Scientist: The target here is a DUF3168 domain-containing protein from Nocardiopsis, and the site is awkward because it asks for several kinds of chemistry at once. Greasy strand residues sit beside histidines and charged side chains, and next to them runs a loop rich in aspartate and proline. A binder has to bury the greasy part without leaving the charges unanswered. Ours is a nanobody, numbered sequentially along the chain, as is the target.
Target sequence: MASAAWPLQQAIYQRLAGDTELTAITGVHDEVPEAATYPHVLIGEVVEEPDDSHDNQGLTVAFVLHIWSKYRGYGEIGRILAHLDRLLDRRPLTVDGFELVAIFREHHRMLRDPDPTIRHCPVRYRVWLNKER
Starting nanobody: DVQLVESGGGVVQPGGSLRLSCVASGYSISNLLMGWYRQAPGKEREKVAHILSRRGAYYADSAKGRFTISRDESKNTVYLQMNSLRPEDTAAYYCRALDVWTMDEYWGQGTLVTVSS

Computed backbone of the complex, before any changes:
Amino acid sequence: MASAAWPLQQAIYQRLAGDTELTAITGVHDEVPEAATYPHVLIGEVVEEPDDSHDNQGLTVAFVLHIWSKYRGYGEIGRILAHLDRLLDRRPLTVDGFELVAIFREHHRMLRDPDPTIRHCPVRYRVWLNKER
Amino acid sequence: DVQLVESGGGVVQPGGSLRLSCVASGYSISNLLMGWYRQAPGKEREKVAHILSRRGAYYADSAKGRFTISRDESKNTVYLQMNSLRPEDTAAYYCRALDVWTMDEYWGQGTLVTVSS
């Protein structure tokens, strides 16, 4: 019952979709887009695990943001990634029902899509949360 | 150790329909970015559509309004419903899976679609 997946997803969406600098250069979605437009950021899967190593009620959560672009080269993805980090990496975030311990970018990969017109960058963030008592 | 098996290809007249299936084994499709690609002889591979669990689907311009990608998690299967088929849709169609955590890529063997009179 104490899952963080939904409140975390809401917090991430609100942070990203509410930022005028990011949304000036990319779409931000947590649901099916009405059309395939580029560039955009899609909030992907969220996976949570108990973290029983430090406080009995901790959670470690990972989520993936997908950056999609048709710009030749990786400059557009690089600009979008910099904004994602500005908004999320080691930044405070209110997650309803939880206390944020840390959030940071864990990993990313500039992928060559098999369709050469498409650029894809999955970006993984790690979040540590404590449940409110 | 994901394995993908496509089926449903065949010969169809222009304006016809086909449904392609991609059955995955060895891993749940709920954790995979699933996509359909096609390659006609002498052409580069082209993305047709992709679907991410619970986030929805994207379509290439050539597929919008005619093709629908869908998933059935109970059968661990992804589908491509192709309507209003045209001769230019003739190609080998491939199912692709990308594990979003490991970033490993998996491909099926392909299924041939021929649209001709």
């Amino acid at each position: 019952m104490a899952s963080a997946a939904w409140p975390l997803q809401q917090a991430i969406y609100q942070r990203l979709a509410g930022d005028t600098e990011l949304t000036a250069i990319t779409g931000v979605h947590d649901e099916v887009p009405e059309a395939a437009t580029y560039p955009h950021v899609l909030i992907g899967e969220v996976v949570e695990e108990p973290d029983d190593s430090h406080d009995n009620q901790g959670l470690t959560v990972a989520f993936v943001l997908h950056i999609w672009s048709k710009y030749r080269g990786y400059g557009e993805i690089g600009r979008i990634l910099a904004h994602l980090d500005r908004l999320l990496d080691r930044r405070p975030l209110t997650v309803d029902g939880f206390e944020l311990v840390a959030i940071f970018r864990e990993h990313h990969r500039m992928l060559r899509d098999p369709d050469p017109t498409i650029r894809h960058c999955p970006v993984r963030y790690r979040v540590w949360l404590n449940k409110e008592r | 150790d994901v394995q993908l098996v496509e089926s449903g290809g065949g010969v169809v007249q222009p304006g016809g329909s086909l449904r392609l299936s991609c059955v995955a084994s060895g891993y749940s499709i709920s954790n995979l970015l699933m996509g359909w690609y096609r390659q006609a002889p002498g052409k580069e591979r082209e993305k047709v559509a992709h679907i991410l669990s619970r986030r929805g689907a994207y379509y290439a311009d050539s597929a919008k309004g005619r093709f629908t990608i869908s998933r059935d998690e109970s059968k661990n299967t992804v589908y491509l419903q192709m309507n209003s088929l045209r001769p230019e849709d003739t190609a080998a169609y491939y199912c692709r899976a990308l594990d979003v955590w490991t970033m490993d890529e998996y491909w099926g063997q392909g299924t041939l679609v021929t649209v001709s009179s």

Colleague: Everything we say about structure or binding here is calculated; none of it has been measured. In the starting model, the binder's framework holds the acidic loop: Y37 hydrogen-bonds to target D113, and K47 forms a salt bridge with it. CDR3 covers the strands, with W101 against target V47, A62, F63 and V64. CDR1 and CDR2 supply L33 and H50, both against target W68, and R55, which hydrogen-bonds to target Q9.

Scientist: The first trial pairs two CDR2 substitutions, L52V and Y58L. L52 only grazes target L42, G44 and H66, and Y58 only grazes P33 and A36. Is the L52V, Y58L variant worse at binding than the starting design?

Colleague: No, it's predicted to be better, so it becomes the working design. V52 now packs against target L42, and L58 against V32 and H40. Small contacts of L98 with L111 and of M103 with H107 disappear. Probably the two hydrophobic side chains suit this patch, but the trial can't say which one helps.

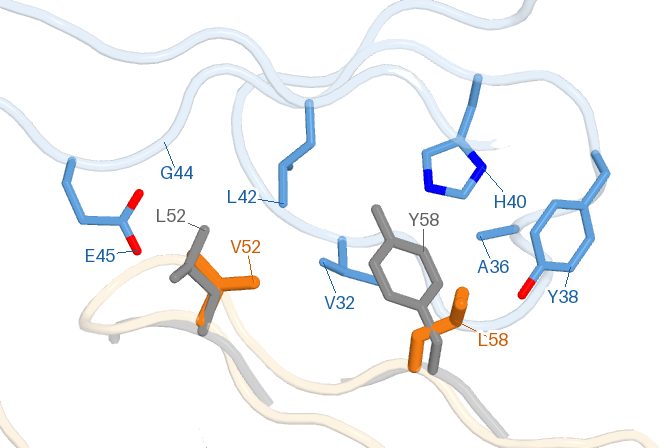
Close-up of Y58L and L52V, old side chains gray and new ones orange, with target residues including V32, H40 and L42 in blue. In every panel, a dashed line is a polar contact in that particular model; only those that persist from model to model count as bonds in the text.

Scientist: Next, L33H in CDR1 with V100G in CDR3. L33 lies against target W68, and V100 against E45 and H66. If I introduce both, does binding go down?

Colleague: Yes, the prediction is a large drop, and the working design stays. Neither new residue is placed with confidence. Histidine is more polar than leucine and glycine has no side chain, so lost hydrophobic contact is a likely cause, though the two effects can't be separated.

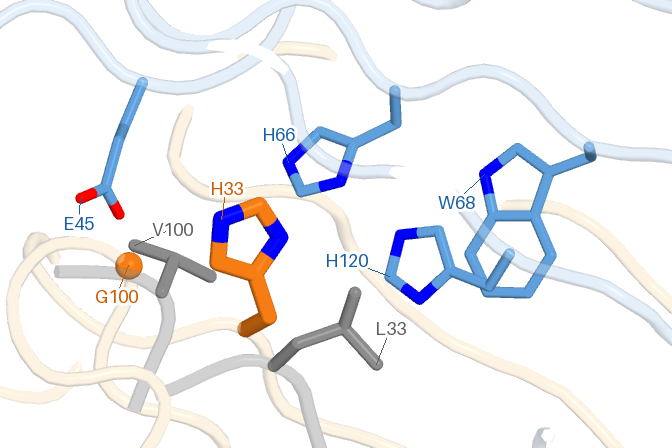
Close-up of L33H and V100G, with target residues E45, H66, W68 and H120.

Scientist: Now position 33 alone: L33F, which keeps a hydrophobic side chain facing target W68 but makes it an aromatic one. What is the effect on affinity?

Colleague: Predicted affinity decreases, by a lot, and the working design is unchanged. The position of F33 can't be trusted, so there are no contacts to read. The larger ring may simply not fit where leucine does.

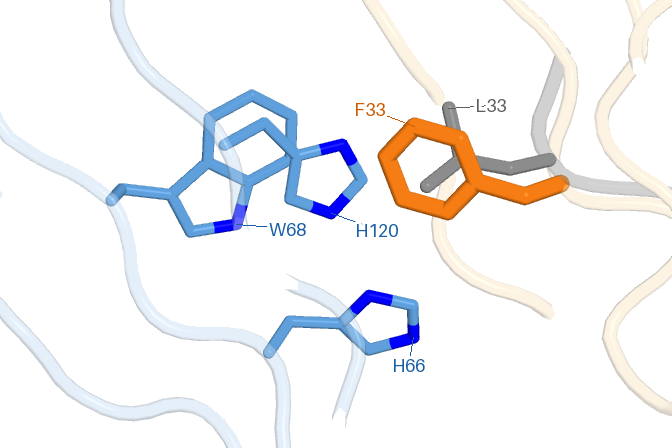
Close-up of L33F, with target residues H66, W68 and H120.

Scientist: Suppose L33N and G56D were present together. L33 still packs on target W68, while G56, in CDR2, makes only slight contact with V32. Would this binder become a poorer one?

Colleague: Yes, a much poorer one by prediction, and it isn't carried forward. Neither N33 nor D56 settles into a reliable position. Asparagine offers W68 a polar group in place of a greasy one, which may hurt, but the added negative charge at 56 could also contribute.

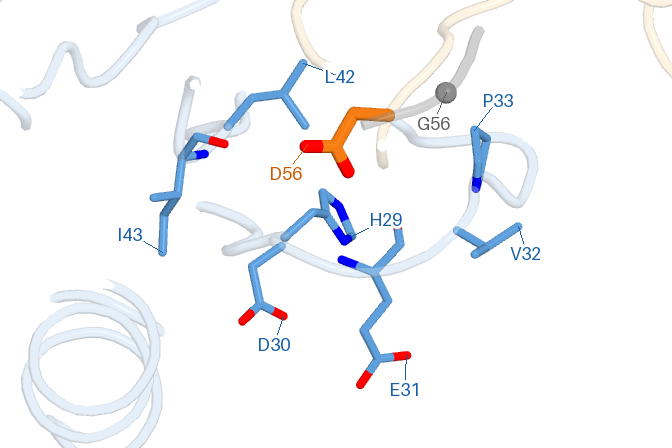
Close-up of G56D, with target residues D30, E31, V32 and others nearby.

Scientist: The next trial joins L58I in CDR2 to L98F in CDR3. L58 packs on target V32 and H40, and L98 lightly touches L111 and H120. Is this a neutral change as far as binding goes?

Colleague: No, it's predicted to be strongly detrimental, so the working design stands. F98 actually gains contact, packing on L111, H120 and P122. I58, however, keeps V32 and loses H40, and neighboring R55 no longer packs on L42, I43 and G44. Losses in CDR2 may outweigh the gain in CDR3, but the trial doesn't isolate either substitution.

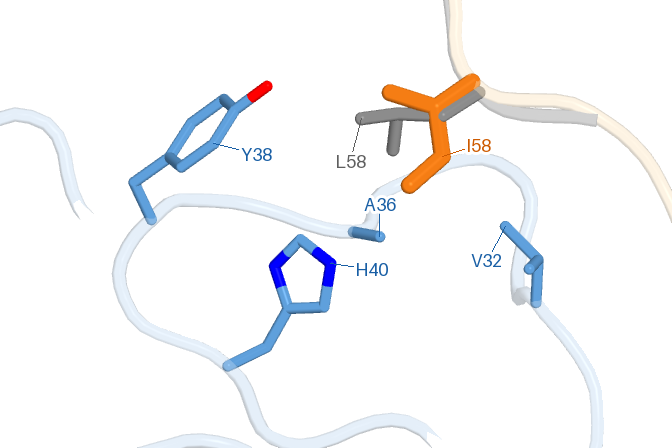
Close-up of L58I, with target residues V32, A36, Y38 and H40.

Scientist: Then R55G with L58M, both in CDR2. The R55 side chain hydrogen-bonds to target Q9 and to the backbone of D30, I43 and G44, and packs on L42, I43 and G44. Its own backbone also pairs with that of V32. L58 is still on V32 and H40. With this variant, does the binder become less sticky toward the target?

Colleague: Yes, far less sticky, according to the prediction, and the working design holds. M58 reaches more of the target, touching V32, A36, Y38 and H40, and R54 picks up a hydrogen bond to the backbone of G44. G55, though, has no lasting contact. The missing arginine side chain is a plausible cause, though M58 changed too.

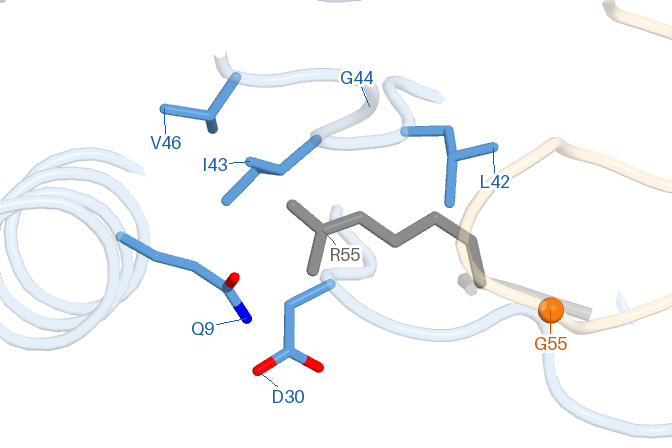
Close-up of R55G, with target residues Q9, D30, L42, I43, G44 and V46.

Scientist: L98M comes next, on its own. L98 has only light contact with target L111 and H120. Is the L98M variant worse at binding than the working design?

Colleague: Yes, much worse in the prediction, so L98 remains. M98 has no dependable placement. Both side chains are hydrophobic and the old contacts were slight, so the contacts don't explain a loss this large.

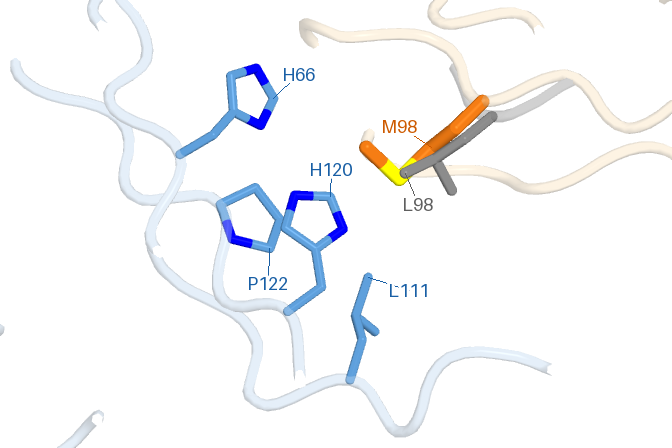
Close-up of L98M, with target residues H66, L111, H120 and P122.

Scientist: Staying in CDR3, the next trial is R96M with V100H. R96 forms a salt bridge with target D113 and packs on P114; V100 packs on E45 and H66. So if I introduce these two, does binding go down?

Colleague: Yes, it's expected to drop sharply, and the working design is kept. Neither replacement is modelled confidently. Methionine has no charge with which to answer D113, which may be part of the cost. The contribution of V100H remains unknown.

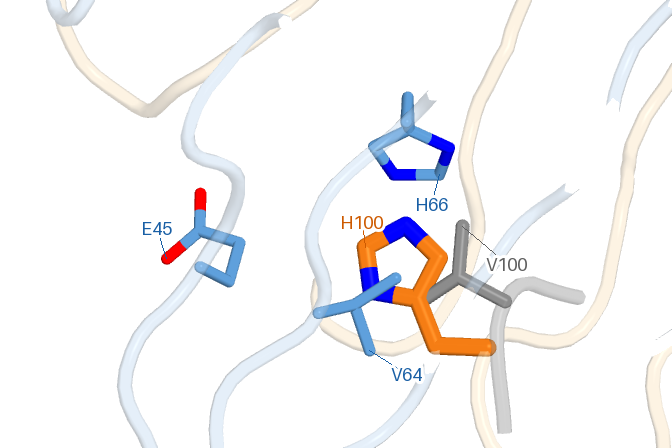
Close-up of V100H, with target residues E45, V64 and H66.

Scientist: Evaluate M103L for me, another single substitution. M103 packs on target R109 and P122.

Colleague: Predicted affinity decreases, and the decrease is large; M103 stays in the working design. L103 keeps R109 but loses P122. Nearby, V100 lets go of E45, and W101 lets go of E45 and V47. Leucine's shorter side chain may fill this spot less well, loosening its neighbors.

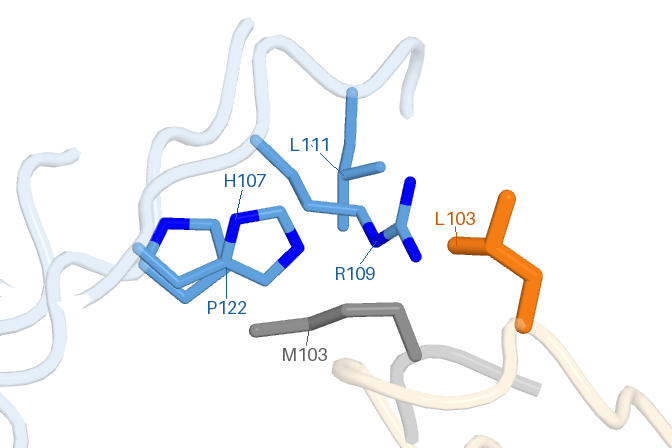
Close-up of M103L, with target residues H107, R109, L111 and P122.

Scientist: Back to CDR1. Suppose L33W were present, putting a still larger aromatic where L33 meets target W68. Would this binder become a poorer binder of the target?

Colleague: Yes, a far poorer one, the prediction says, so leucine is retained. W33 can't be positioned reliably either. Size is again the likely problem, as it may be for phenylalanine.

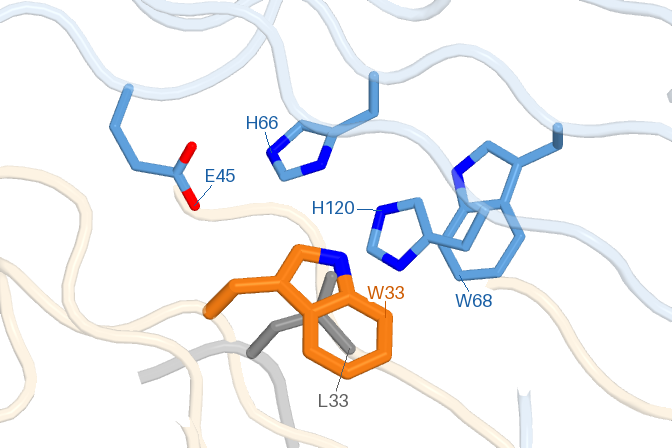
Close-up of L33W, with target residues E45, H66, W68 and H120.

Scientist: L58W tests a large aromatic in CDR2, where L58 packs on target V32 and H40. Is it a neutral change as far as binding goes?

Colleague: No, it's detrimental by a wide margin in the prediction, and L58 is kept. W58 packs on A36 instead, giving up V32 and H40. V52 gains V32, L98 gains L111, and K64 gains a hydrogen bond to the backbone of E34. Meanwhile R55 loses its hydrogen bond to the backbone of D30 and its packing on L42. Tryptophan may be too bulky to keep leucine's place.

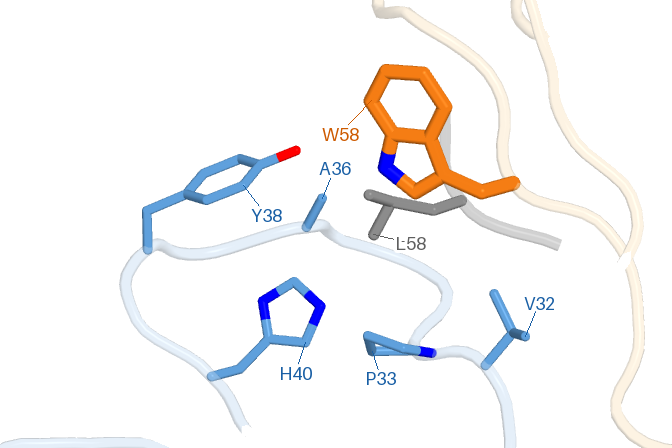
Close-up of L58W, with target residues V32, P33, A36, Y38 and H40.

Scientist: Now V52Y, also in CDR2. V52 packs only on target L42. If you can, tell me: with this variant, does the binder become less sticky toward the target?

Colleague: No, it's predicted to become stickier, a plain improvement, so V52Y joins L58 in the working design. Y52 packs on V32, L42 and H66 and hydrogen-bonds to W68. L98 also packs on L111, while R55 loses a hydrogen bond to the backbone of D30 and its packing on I43. Tyrosine is larger than valine and can hydrogen-bond through its side chain, which probably suits this mix of greasy and polar neighbors.

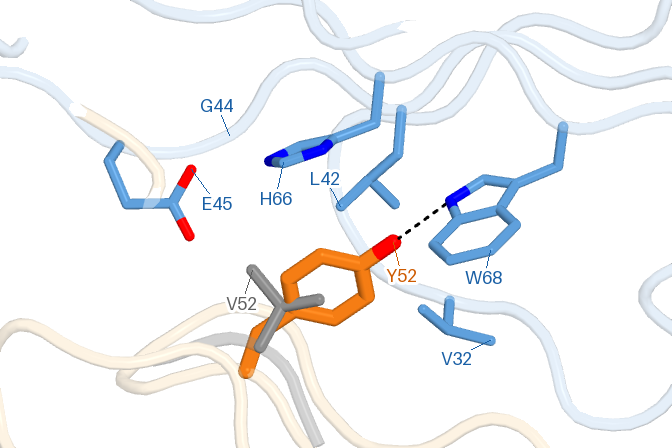
Close-up of V52Y, with target residues V32, L42, H66, W68 and others nearby.

Scientist: With that as the working design, take Y52R and W101Y together. Y52 has the contacts you just gave. W101 packs on target E45, V46, V47, A62, F63, V64 and R124, and its backbone hydrogen-bonds to R124. Is this variant worse than the working design?

Colleague: Yes, predicted to be much worse, and neither substitution is kept. Both new side chains lack a trustworthy position. Tyrosine is smaller than tryptophan and may fill the greasy strand surface less fully, but replacing Y52 with a charged arginine could matter just as much.

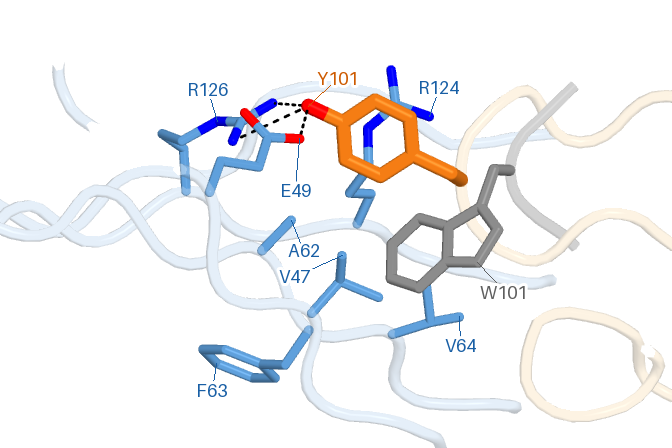
Close-up of W101Y, with target residues V47, A62, F63, V64, R124 and others nearby.

Scientist: R96H and L98I form the next trial. R96 now packs on target P114, and L98 on L111. If I introduce both, does binding go down?

Colleague: Yes, a steep drop is predicted, and the working design remains. The whole binding pose shifts. H96 has no lasting contact and I98 only skims H66, L111 and H120. L33 leaves W68 for V64 and H66, while K47 moves onto W68, losing its salt bridge with D113 and its backbone hydrogen bond to D115. Losing that charge pairing probably costs binding, though which substitution causes the shift is unclear.

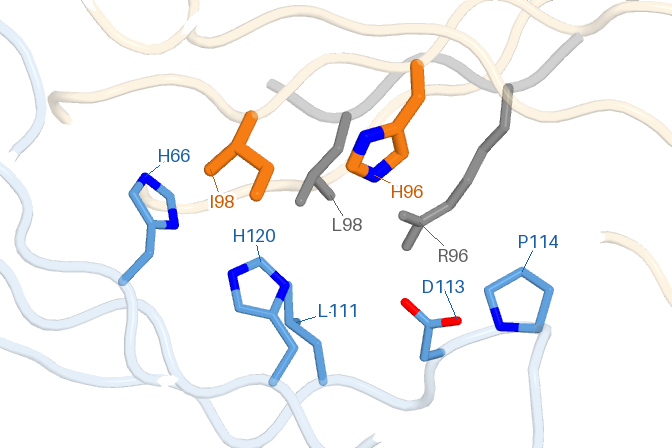
Close-up of L98I and R96H, with target residues H66, L111, D113, P114 and H120.

Scientist: What does R55G do to affinity by itself? In the working design, the R55 side chain hydrogen-bonds to target Q9 and to the backbone of I43 and G44, and packs on L42 and G44. Its backbone pairs with that of V32.

Colleague: Affinity decreases in the prediction, plainly though not drastically, and R55 stays. G55 has no steady contact. L58 gains A36, and M103 gains H107 and H108, but V100 loses H66. Glycine has no side chain to replace arginine's hydrogen bonds, the likeliest reason for the loss.

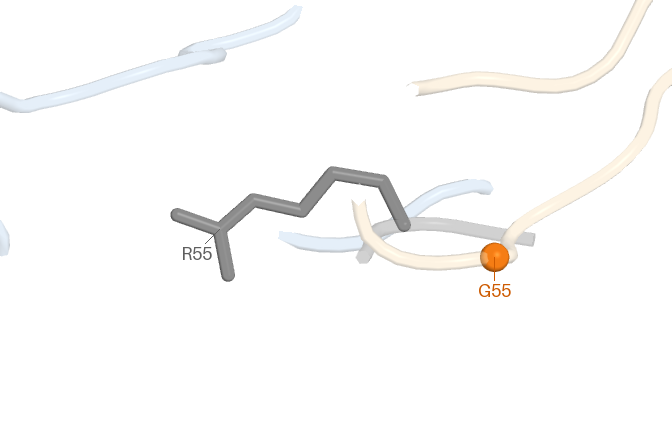
Close-up of R55G, the old binder laid onto the new pose, with no target residue close enough to be drawn.

Scientist: Suppose Y52F and L58I were both present. Y52 packs on target V32, L42 and H66 and hydrogen-bonds to W68; L58 packs on V32 and H40. Would the binder become a poorer one?

Colleague: Yes, a far poorer one by prediction, so Y52 and L58 both stay. Neither replacement is confidently placed. Phenylalanine keeps the ring but can't make a side-chain hydrogen bond, which may contribute; the isoleucine's share is unknown.

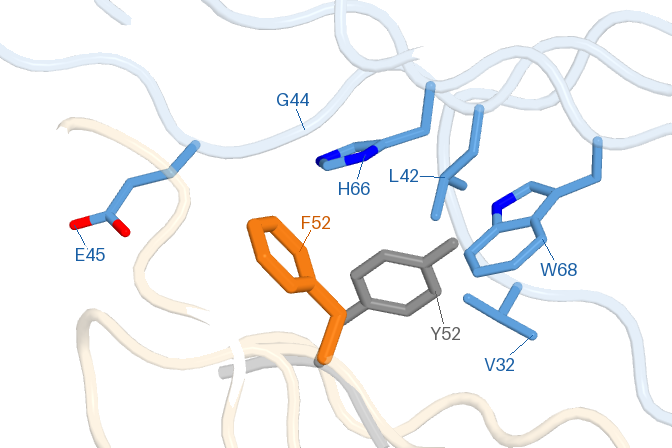
Close-up of Y52F, with target residues V32, L42, H66, W68 and others nearby.

Scientist: Then L58Y alone, restoring the starting residue at 58 while Y52 stays. L58 packs on target V32 and H40. Is it a neutral change as far as binding goes?

Colleague: Yes, neutral, as far as the prediction can tell, and the working design keeps L58. Y58 packs on A36 and Y38 and hydrogen-bonds to Y38. Y37 gains D115, and M103 gains H107 and H108. Against that, V100 loses H66 and W101 loses its packing on R124. New contacts probably offset the lost ones.

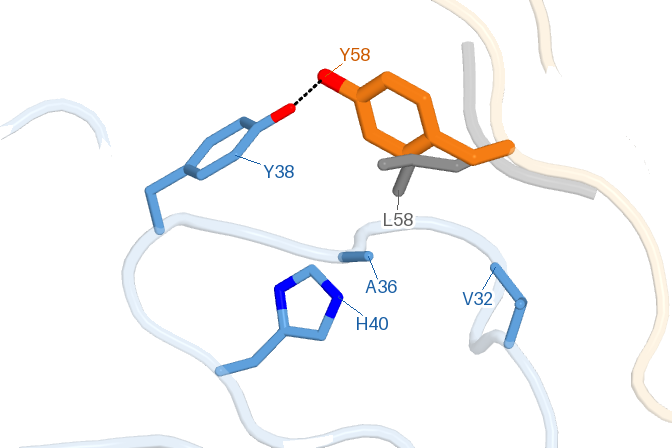
Close-up of L58Y, with target residues V32, A36, Y38 and H40.

Scientist: And H50W, in CDR2, where H50 packs on target W68? Does the binder become less sticky toward the target?

Colleague: Yes, much less sticky, the prediction says, and H50 stays. W50 isn't modelled with confidence. Tryptophan is much larger than histidine, so crowding is possible, but no contacts are available to confirm it.

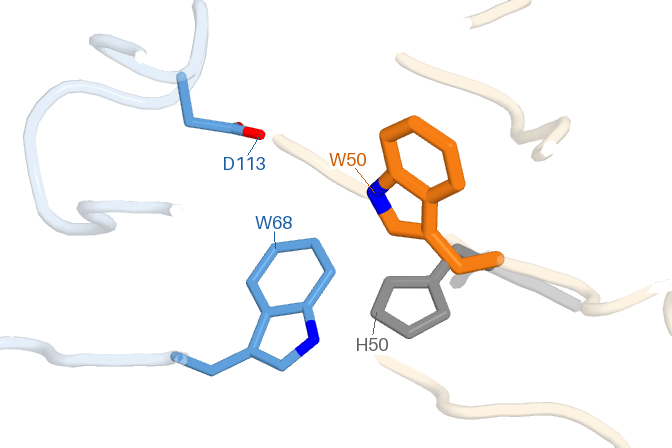
Close-up of H50W, with target residues W68 and D113.

Scientist: Which design comes out on top overall?

Colleague: The one carrying Y52 and L58, which differs from the starting nanobody only at those two positions. It's predicted to bind far better than the start, and its modelled interface is confident.
Final design: DVQLVESGGGVVQPGGSLRLSCVASGYSISNLLMGWYRQAPGKEREKVAHIYSRRGALYADSAKGRFTISRDESKNTVYLQMNSLRPEDTAAYYCRALDVWTMDEYWGQGTLVTVSS

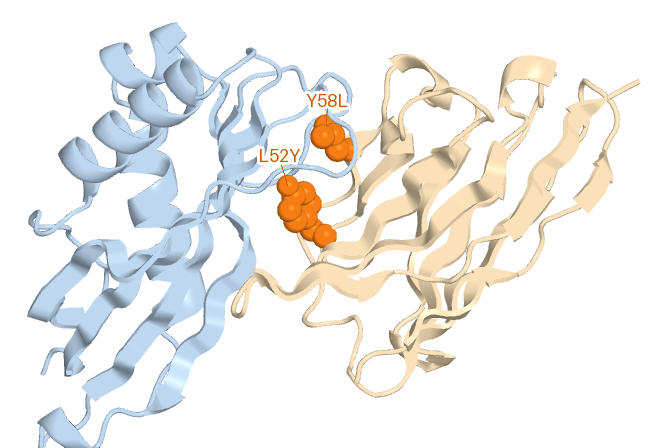
The whole final complex, target pale blue and binder pale orange, with the side chains that differ from the start as orange spheres.

Scientist: So what does this target want from a binder?

Colleague: In CDR2, the predictions favor tyrosine at 52, a side chain that can both pack on V32, L42 and H66 and hydrogen-bond to W68. They favor arginine at 55, whose loss hurts even alone. Position 58 accepts leucine or tyrosine about equally, but not tryptophan; isoleucine and methionine were tried only alongside other substitutions, so they remain open.

Around target W68, the predictions favor leucine at 33 and histidine at 50. Larger aromatics fare badly at both, and polar replacements at 33 did too, though only in combinations.

In CDR3, they favor keeping M103 and L98, where even close hydrophobic relatives fail: leucine at 103, methionine at 98. W101 covers the greasy strands, and V100 sits by E45 and H66; both look worth keeping, but each was changed only with a partner. The same caution applies to R96, beside the acidic loop.

That loop, D113 to P116, is held largely by framework residues Y37, E44, R45, K47 and W107. None was substituted, so their value is inferred from contacts alone. What the predictions advise against is oversized aromatics beside W68, removal of R55, and any change that pulls K47 away from D113. They also warn that extra contacts at one position, as with F98 or M58, don't guarantee better predicted binding overall.